# Mutational Analysis of a Nanobody Designed Against ClpS

The target was the bacterial ATP-dependent Clp protease adaptor ClpS, with the sequence: MAAVSLHRASSAGRPETIDSSRRDFGWRTILFNCDCHSFQQVAFQLVKAIRCDFQRGLALANVVHLTGSATVFKGSRERCEAVSEVLGAIGLRVTVDQ

The starting binder was a nanobody (VHH), with the sequence: QVQLVESGGGLVQAGGSLRLSCTASGYTFSILYLAWYRQAPGKERELVAAILSDGLANYADSVKGRFTISRDNTKNTVSLQMDSLKPEDTAVYYCNALGYDSSTGRQYSFWGQGTQVTVSS

This is the structural model for those sequences.
């Protein structure tokens, strides 16, 4: 059950850090590993979803592969759900939580 | 080629702290992330933490809340602050960089030599 293979942005969107959660009750979009797409496919979809550069998308895809899941975006609920919708459009498993 | 030089390992009592440091140099590739892995005797090497260039960090469940990965992009240094150390944290810790060659699309993994961390009870 792995979503990505080895291939393949930074964006204006800021990834979650522990310190960024203090007052906004930030929502998170979490991407899960599956063996249904290449790293390149996942990286391209991340570029589209969170508006990062390809290198950051590829870095995130690798982290998801290594850890089984990773936070790929943090923001308002509406923004996190929009990201989830774009990622889910190609069959990636994605959740949104707080 | 990417060259990784580690420091900061040693012997510490349980409950104590150590800070590992690793300097990455020799870039002919973009670095996708910097990471720390560890390997205890008789066990497989495992990811401890990874950090992207903008500071996004990911941690193994076993170290969340106790370890903090950070990086200094101006010095290309990644550090691992290890607090509340337990005997189970005893291992050789390896610095790791995942490089990317945009001209070929290939990814390359680079490793340091490792630094021993020993936590006594």
């Amino acid at each position: 059950m792995a979503a990505v293979s080895l291939h393949r942005a930074s964006s204006a969107g800021r990834p979650e850090t522990i310190d960024s959660s203090r007052r906004d009750f930030g929502w998170r979009t979490i991407l899960f590993n599956c063996d249904c797409h290449s790293f390149q496919q996942v990286a391209f979809q991340l570029v589209k979803a969170i508006r990062c550069d390809f290198q950051r998308g590829l870095a995130l895809a690798n982290v998801v592969h290594l850890t089984g899941s990773a936070t790929v975006f943090k923001g308002s609920r509406e923004r996190c759900e929009a990201v989830s919708e774009v990622l889910g459009a190609i069959g990636l498993r994605v959740t949104v939580d707080q | 080629q990417v060259q990784l030089v580690e420091s900061g390992g040693g012997l510490v009592q349980a409950g104590g702290s150590l800070r590992l440091s690793c300097t990455a140099s020799g870039y002919t590739f973009s670095i996708l992330y910097l990471a720390w892995y560890r390997q205890a005797p008789g066990k497989e090497r495992e990811l401890v933490a990874a950090i992207l260039s903008d500071g996004l960090a990911n941690y193994a469940d076993s170290v969340k809340g106790r370890f903090t990965i950070s990086r200094d992009n101006t010095k290309n240094t990644v550090s691992l602050q290890m607090d509340s150390l337990k005997p189970e944290d005893t291992a050789v810790y390896y610095c790791n960089a995942l490089g990317y060659d945009s001209s070929t699309g290939r990814q390359y993994s680079f490793w340091g030599q490792g630094t021993q961390v020993t936590v006594s009870s």

Residues are numbered sequentially along each chain, without an antibody numbering scheme. All structures and binding effects described here came from computation, not measurement.

The site was largely helical, centred on target residues F54 to L66. It combined the nonpolar side chains of F54, L58, A59, L60, V63 and L66 with polar Q55 and N62 and positively charged R56, and the nanobody approached it with all three complementarity-determining regions (CDRs). Each design was compared with the template, meaning the best design up to that point, beginning with the starting nanobody.

## 1. L32->Q

Our model suggested that L32->Q severely hindered recognition of the target. In the template, this CDR1 leucine rested against target Q55, L58 and A59, whereas the variant could not be placed reliably on ClpS. Glutamine probably brought a polar amide into a patch better suited to hydrocarbon. The mutation was discarded.

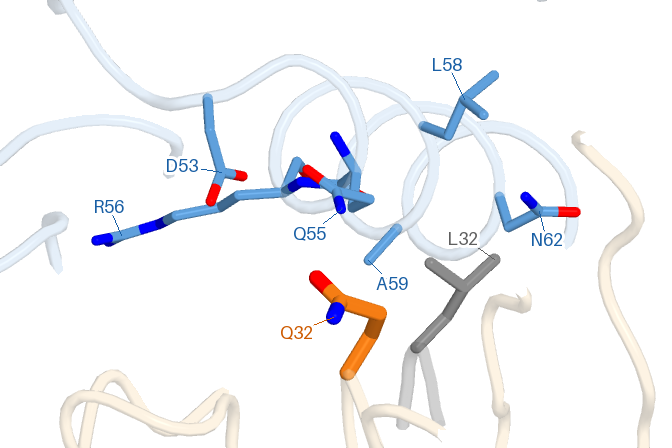
L32->Q is shown near target Q55, L58 and A59, with the old side chain gray, the new one orange and target residues blue. Each close-up shows one of several predicted models, with close polar atoms joined by dashes; a bond that most other predictions lack is treated as absent in the text.

## 2. S30->Q + G55->T

With S30->Q + G55->T in place, the binder was predicted to bind far more loosely. Binder S30 in CDR1 had formed a hydrogen bond with target Q55, while binder G55 in CDR2 had no persistent contact. No dependable complex emerged. A longer side chain at 30 or lost backbone freedom at 55 could have been responsible, and neither mutation was kept.

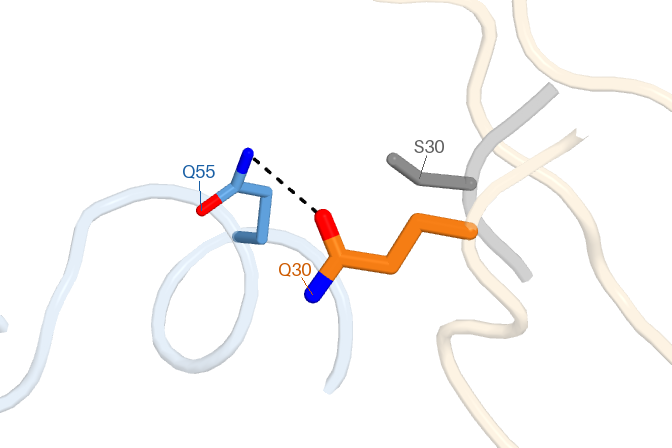
S30->Q is shown beside target Q55.

## 3. L56->I

For L56->I, predicted binding was greatly weakened relative to the template. The CDR2 leucine had only grazed target R56, L60 and T71, yet its isomer left the binding mode uncertain. Such light contacts did not explain the loss, although isoleucine's branching next to the backbone may have disturbed the loop. The template was retained.

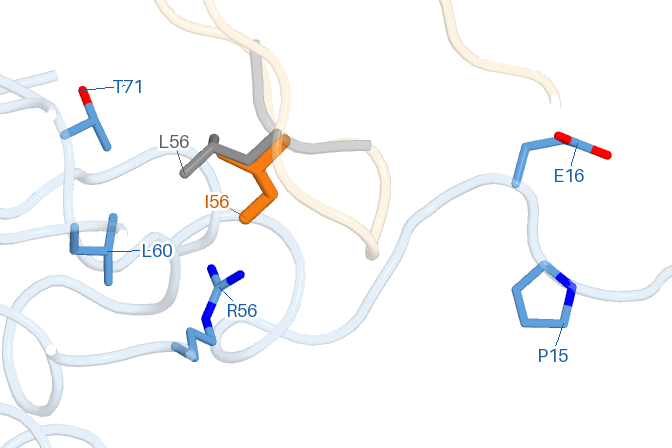
L56->I is shown near target R56, L60 and T71.

## 4. G105->R

Against the target, G105->R made for an essentially unchanged binder in the model. The CDR3 glycine had no lasting contact, and arginine merely brushed target Q40. The position appeared peripheral enough to accept a large, charged side chain without benefit, and glycine stayed.

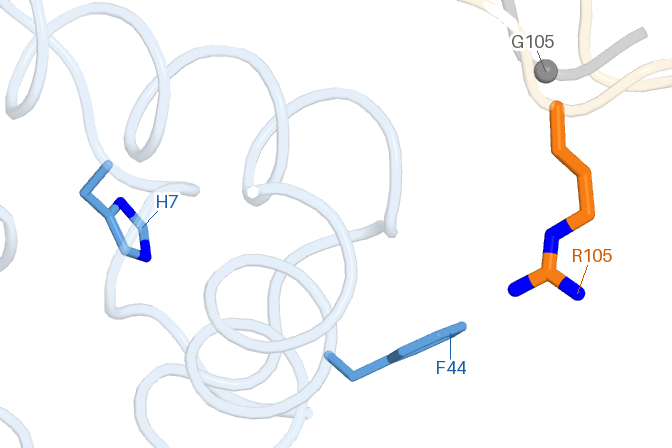
G105->R is shown with target H7 and F44.

## 5. L56->D

L56->D raised the predicted affinity. Where the binder's leucine had lightly touched target R56, L60 and T71, aspartate formed a salt bridge with R56, already the partner of binder D54. Binder L47 also came to rest on target L66. The gain plausibly arose from replacing an underused hydrophobic group with a charge complementary to the arginine. This design became the template.

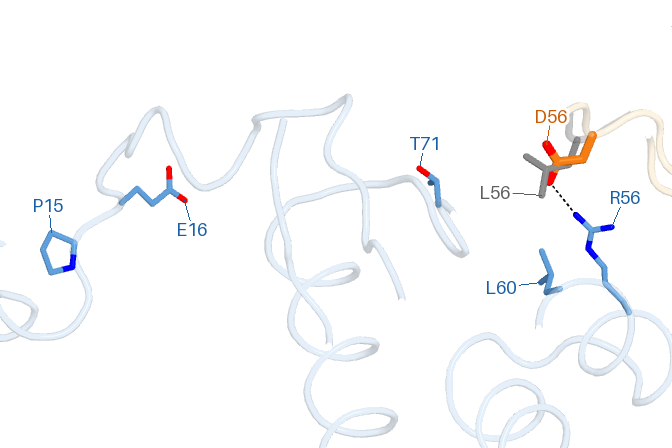
L56->D is shown near target R56, L60 and T71.

## 6. D54->E

Our model suggested that D54->E hindered recognition of the target. The CDR2 glutamate preserved aspartate's salt bridge to target R56 and also packed against that residue, so the contacts alone did not account for the decline. The extra methylene may have made the ion pair more strained or more costly to hold in place. Aspartate was retained.

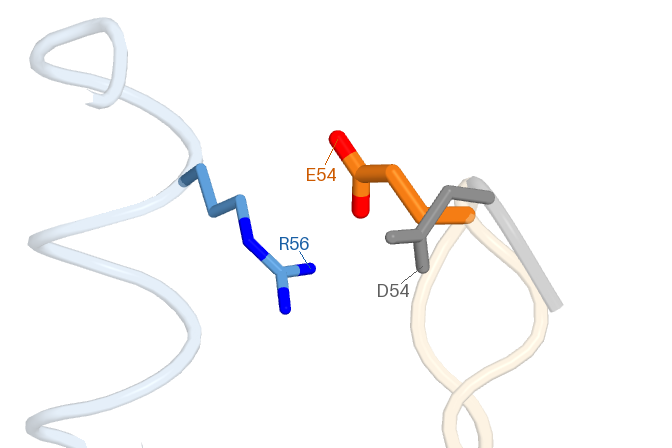
D54->E is shown beside target R56.

## 7. L98->N + Q107->N

Once L98->N + Q107->N was introduced, the binder was expected to hold the target much more loosely. In CDR3, L98 had packed against target N62, while Q107 lay on target L58 and hydrogen-bonded to N62. The variant had no convincing bound arrangement. Asparagine offered less nonpolar surface at 98 and shorter reach at 107, but these effects could not be separated. Both mutations were dropped.

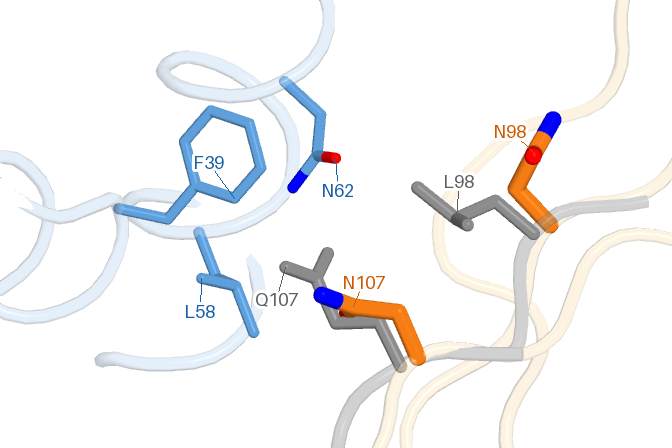
L98->N + Q107->N is shown with target F39, L58 and N62.

## 8. N58->D

The computed binding of N58->D was far weaker than that of the template. The CDR2 asparagine had packed against target V63, whereas aspartate only skimmed V63, T67, S69 and A70. A gain in packing between binder Y33 and target L66 did not compensate. Unlike the aspartate at binder position 56, this one found no positive partner, and probably paid a penalty for shedding water. It was not kept.

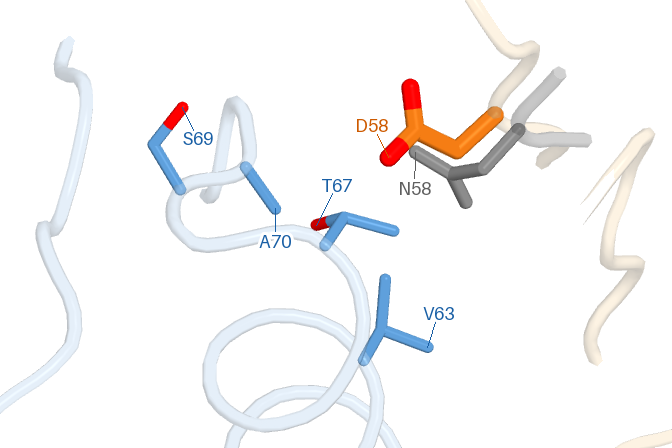
N58->D is shown near target V63, T67, S69 and A70.

## 9. D54->Y + N58->M

D54->Y + N58->M made for a much worse predicted binder. The pair replaced two CDR2 residues, one salt-bridged to target R56 and the other resting on target V63, and the model could no longer settle on a complex. Tyrosine could not supply the lost charge, and methionine may have been too long for its site, but neither was tested alone. The template stood.

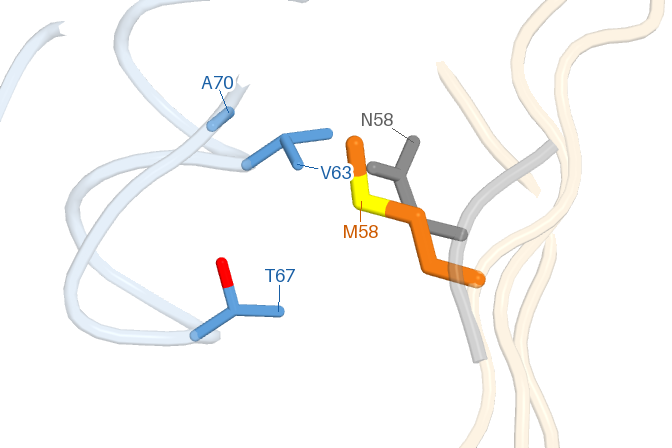
N58->M is shown near target V63, T67 and A70.

## 10. L52->R

Predicted affinity fell sharply with L52->R. The CDR2 leucine had covered target A59 and L60, and the arginine variant yielded no trustworthy complex. A long, cationic side chain was probably ill suited to this nonpolar surface, particularly with the target's own R56 nearby. Leucine was retained.

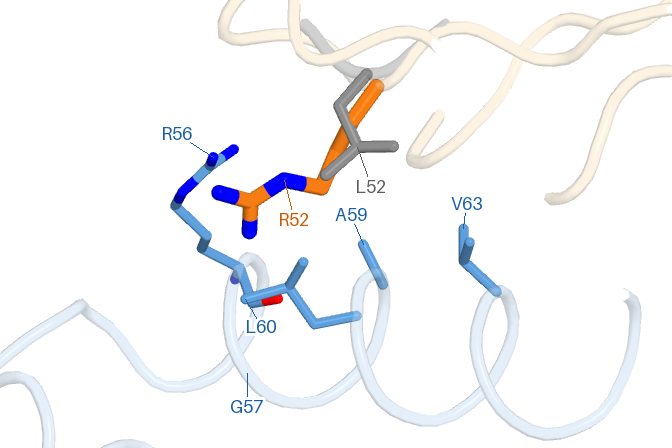
L52->R is shown with target R56, A59, L60 and V63, the variant overlaid on the earlier design's pose.

## 11. A50->I

Our model suggested that A50->I enhanced recognition of the target. Alanine at this CDR2 position had made no consistent contact, but isoleucine reached target V63. Binder Y33 also gained packing on target L66, while binder L47 lost it. The larger aliphatic side chain most likely filled vacant space over a hydrophobic part of the helix. The new template carried both L56->D and A50->I.

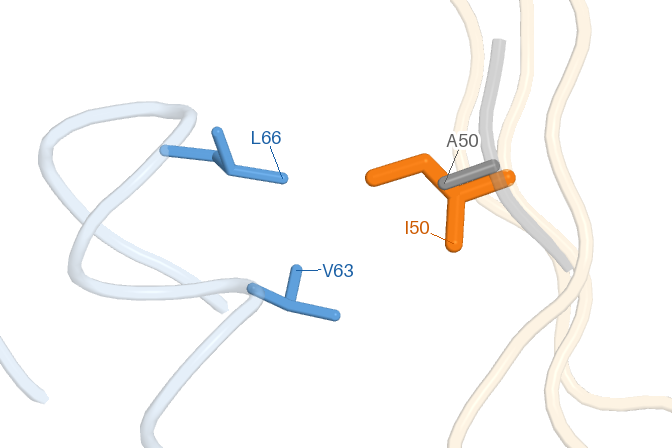
A50->I is shown beside target V63 and L66.

## 12. Y33->N + D56->S

With Y33->N + D56->S, the binder was predicted to bind far more loosely. Binder Y33 in CDR1 had packed on target L66, and binder D56 had paired with target R56. The variant, lacking both the aromatic ring and the charge, could not be positioned with confidence. Either loss might have mattered, and both mutations were rejected.

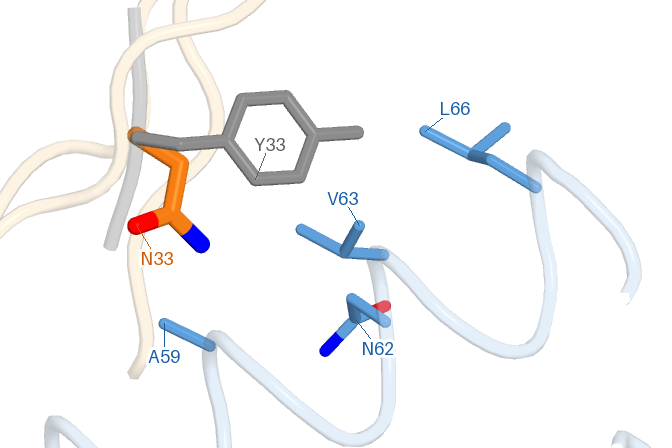
Y33->N is shown with target A59, N62, V63 and L66, the variant overlaid on the earlier design's pose.

## 13. S30->T

For S30->T, predicted binding was about the same as the template's. Serine's hydrogen bond to target Q55 gave way to packing between threonine and the same residue. The exchange appeared roughly even, suggesting that this hydrogen bond was dispensable. The template did not change.

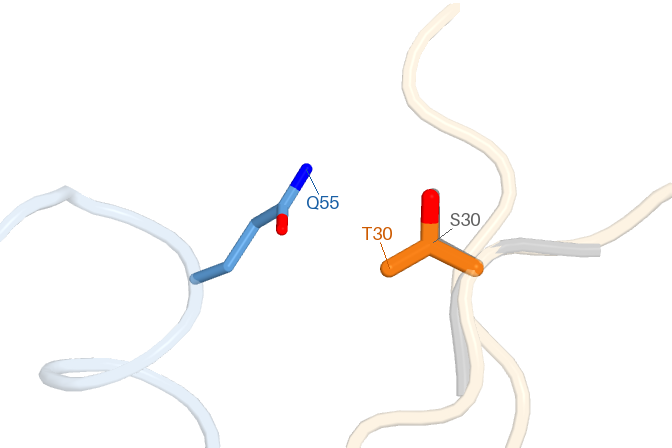
S30->T is shown beside target Q55.

## 14. Q107->L

Against the target, Q107->L made for a worse binder in the model. The CDR3 glutamine had hydrogen-bonded to target N62, whereas leucine packed on target F39 and L58. Elsewhere, binder Y33 shifted from target L66 to V63, and binder L47 regained L66. The added hydrophobic contact apparently did not repay the lost hydrogen bond, so glutamine stayed.

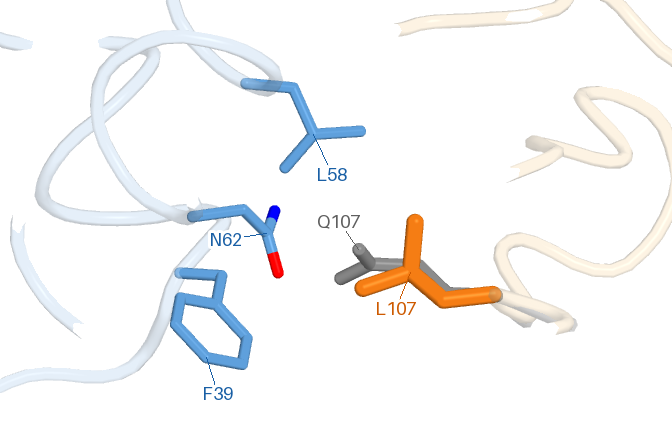
Q107->L is shown with target F39, L58 and N62.

## 15. L32->P

L32->P lowered the predicted affinity steeply. Of the binder leucine's partners, target Q55, L58 and A59, proline kept only A59. Packing of binder Y33 on target L66 and of binder L98 on target N62 was also lost. Proline's short ring and constrained backbone probably unsettled the wider interface. Together with L32->Q, this suggested that the position needed both reach and nonpolar character, and leucine was kept.

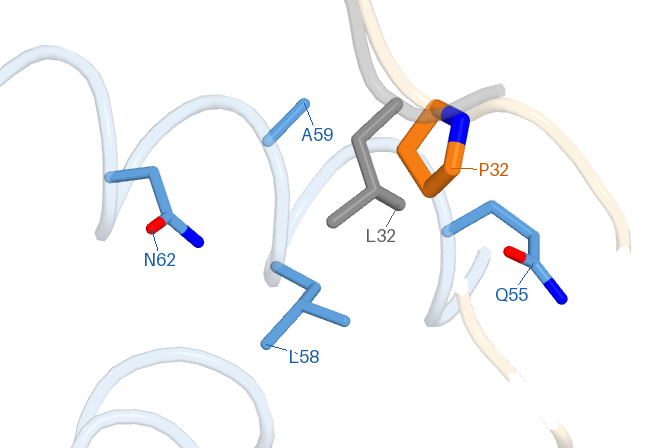
L32->P is shown with target Q55, L58, A59 and N62.

## 16. S30->T + G105->H

Our model suggested that S30->T + G105->H had little effect on recognition of the target. Binder T30 again packed on target Q55 in place of serine's hydrogen bond. In CDR3, histidine touched target Q40 only faintly, as glycine did in this template. The result agreed with the earlier tolerance of both positions, and the pair was not carried forward.

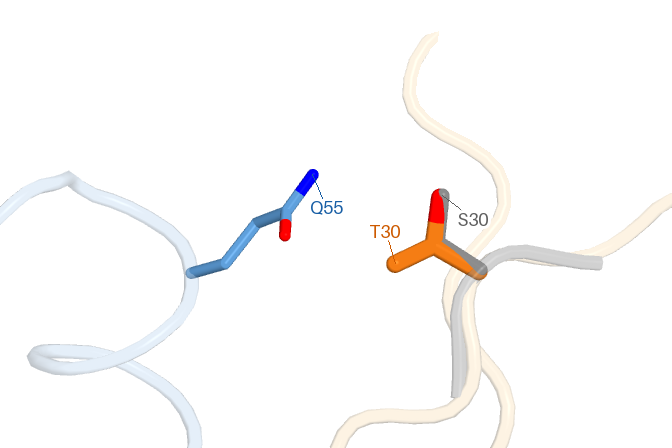
S30->T is shown beside target Q55, with the old binder overlaid on the new pose.

## 17. S30->T + Y33->L

Once S30->T + Y33->L was introduced, the binder was predicted to bind more tightly. Binder T30 packed on target Q55 as before. The tyrosine at 33 had rested on target L66, whereas leucine only grazed A59, N62, V63 and L66. However, binder I50 gained packing on target L66, and binder L52 on target V63.

Because S30->T alone had been neutral on the same template, the gain most likely depended on Y33->L. Removing the bulky ring may have let CDR2 settle closer to the helix. Both mutations were adopted.

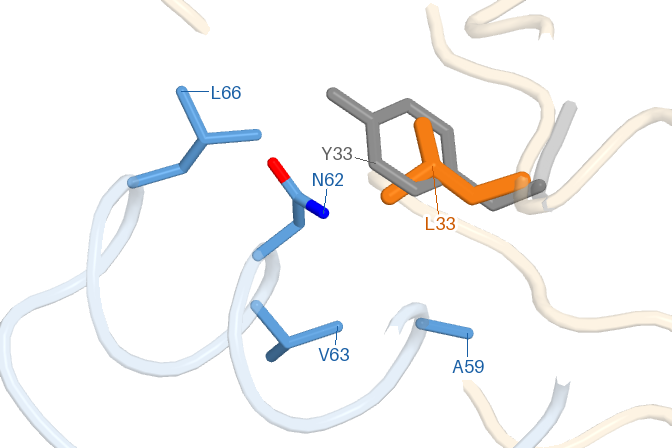
Y33->L is shown with target A59, N62, V63 and L66.

## The final design and the preferences of the site

Design 17 was the best overall. It carried S30->T + Y33->L + A50->I + L56->D, had a confidently modelled interface and was predicted to bind far better than the starting nanobody.

Its sequence was: QVQLVESGGGLVQAGGSLRLSCTASGYTFTILLLAWYRQAPGKERELVAIILSDGDANYADSVKGRFTISRDNTKNTVSLQMDSLKPEDTAVYYCNALGYDSSTGRQYSFWGQGTQVTVSS

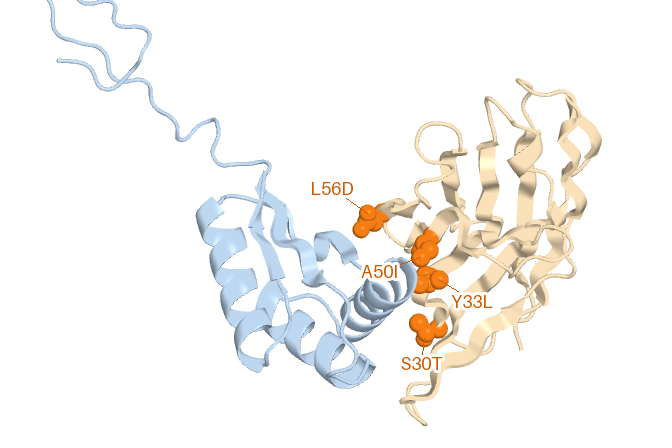
The whole final complex is shown with the target pale blue, the binder pale orange and the side chains that differ from the start as orange spheres.

The predictions favored aliphatic side chains along the target helix: binder L32 over Q55, L58 and A59, binder L52 over A59, L60 and V63, and binder I50 over V63 and L66. Leucine was preferred to tyrosine at binder position 33, apparently for the room it left its neighbours. Beside this hydrophobic strip, target R56 was best met by aspartates at binder positions 54 and 56.

In CDR3, the favored design kept Y100 on target F54 and L58, L98 on target N62, and Q107 lying on L58 with its amide bonded to N62. Binder position 30 accepted serine or threonine. Binder position 105 tolerated larger residues without gain, and its glycine ultimately made a backbone hydrogen bond to target Q40.

The predictions argued against glutamine or proline at binder position 32, arginine at 52, a longer acid at 54, isoleucine at 56, an unpaired negative charge at 58 and leucine at 107. Overall, they favored well-fitted hydrocarbon on the helix's nonpolar face, short acidic side chains at target R56 and a hydrogen-bonding partner for target N62.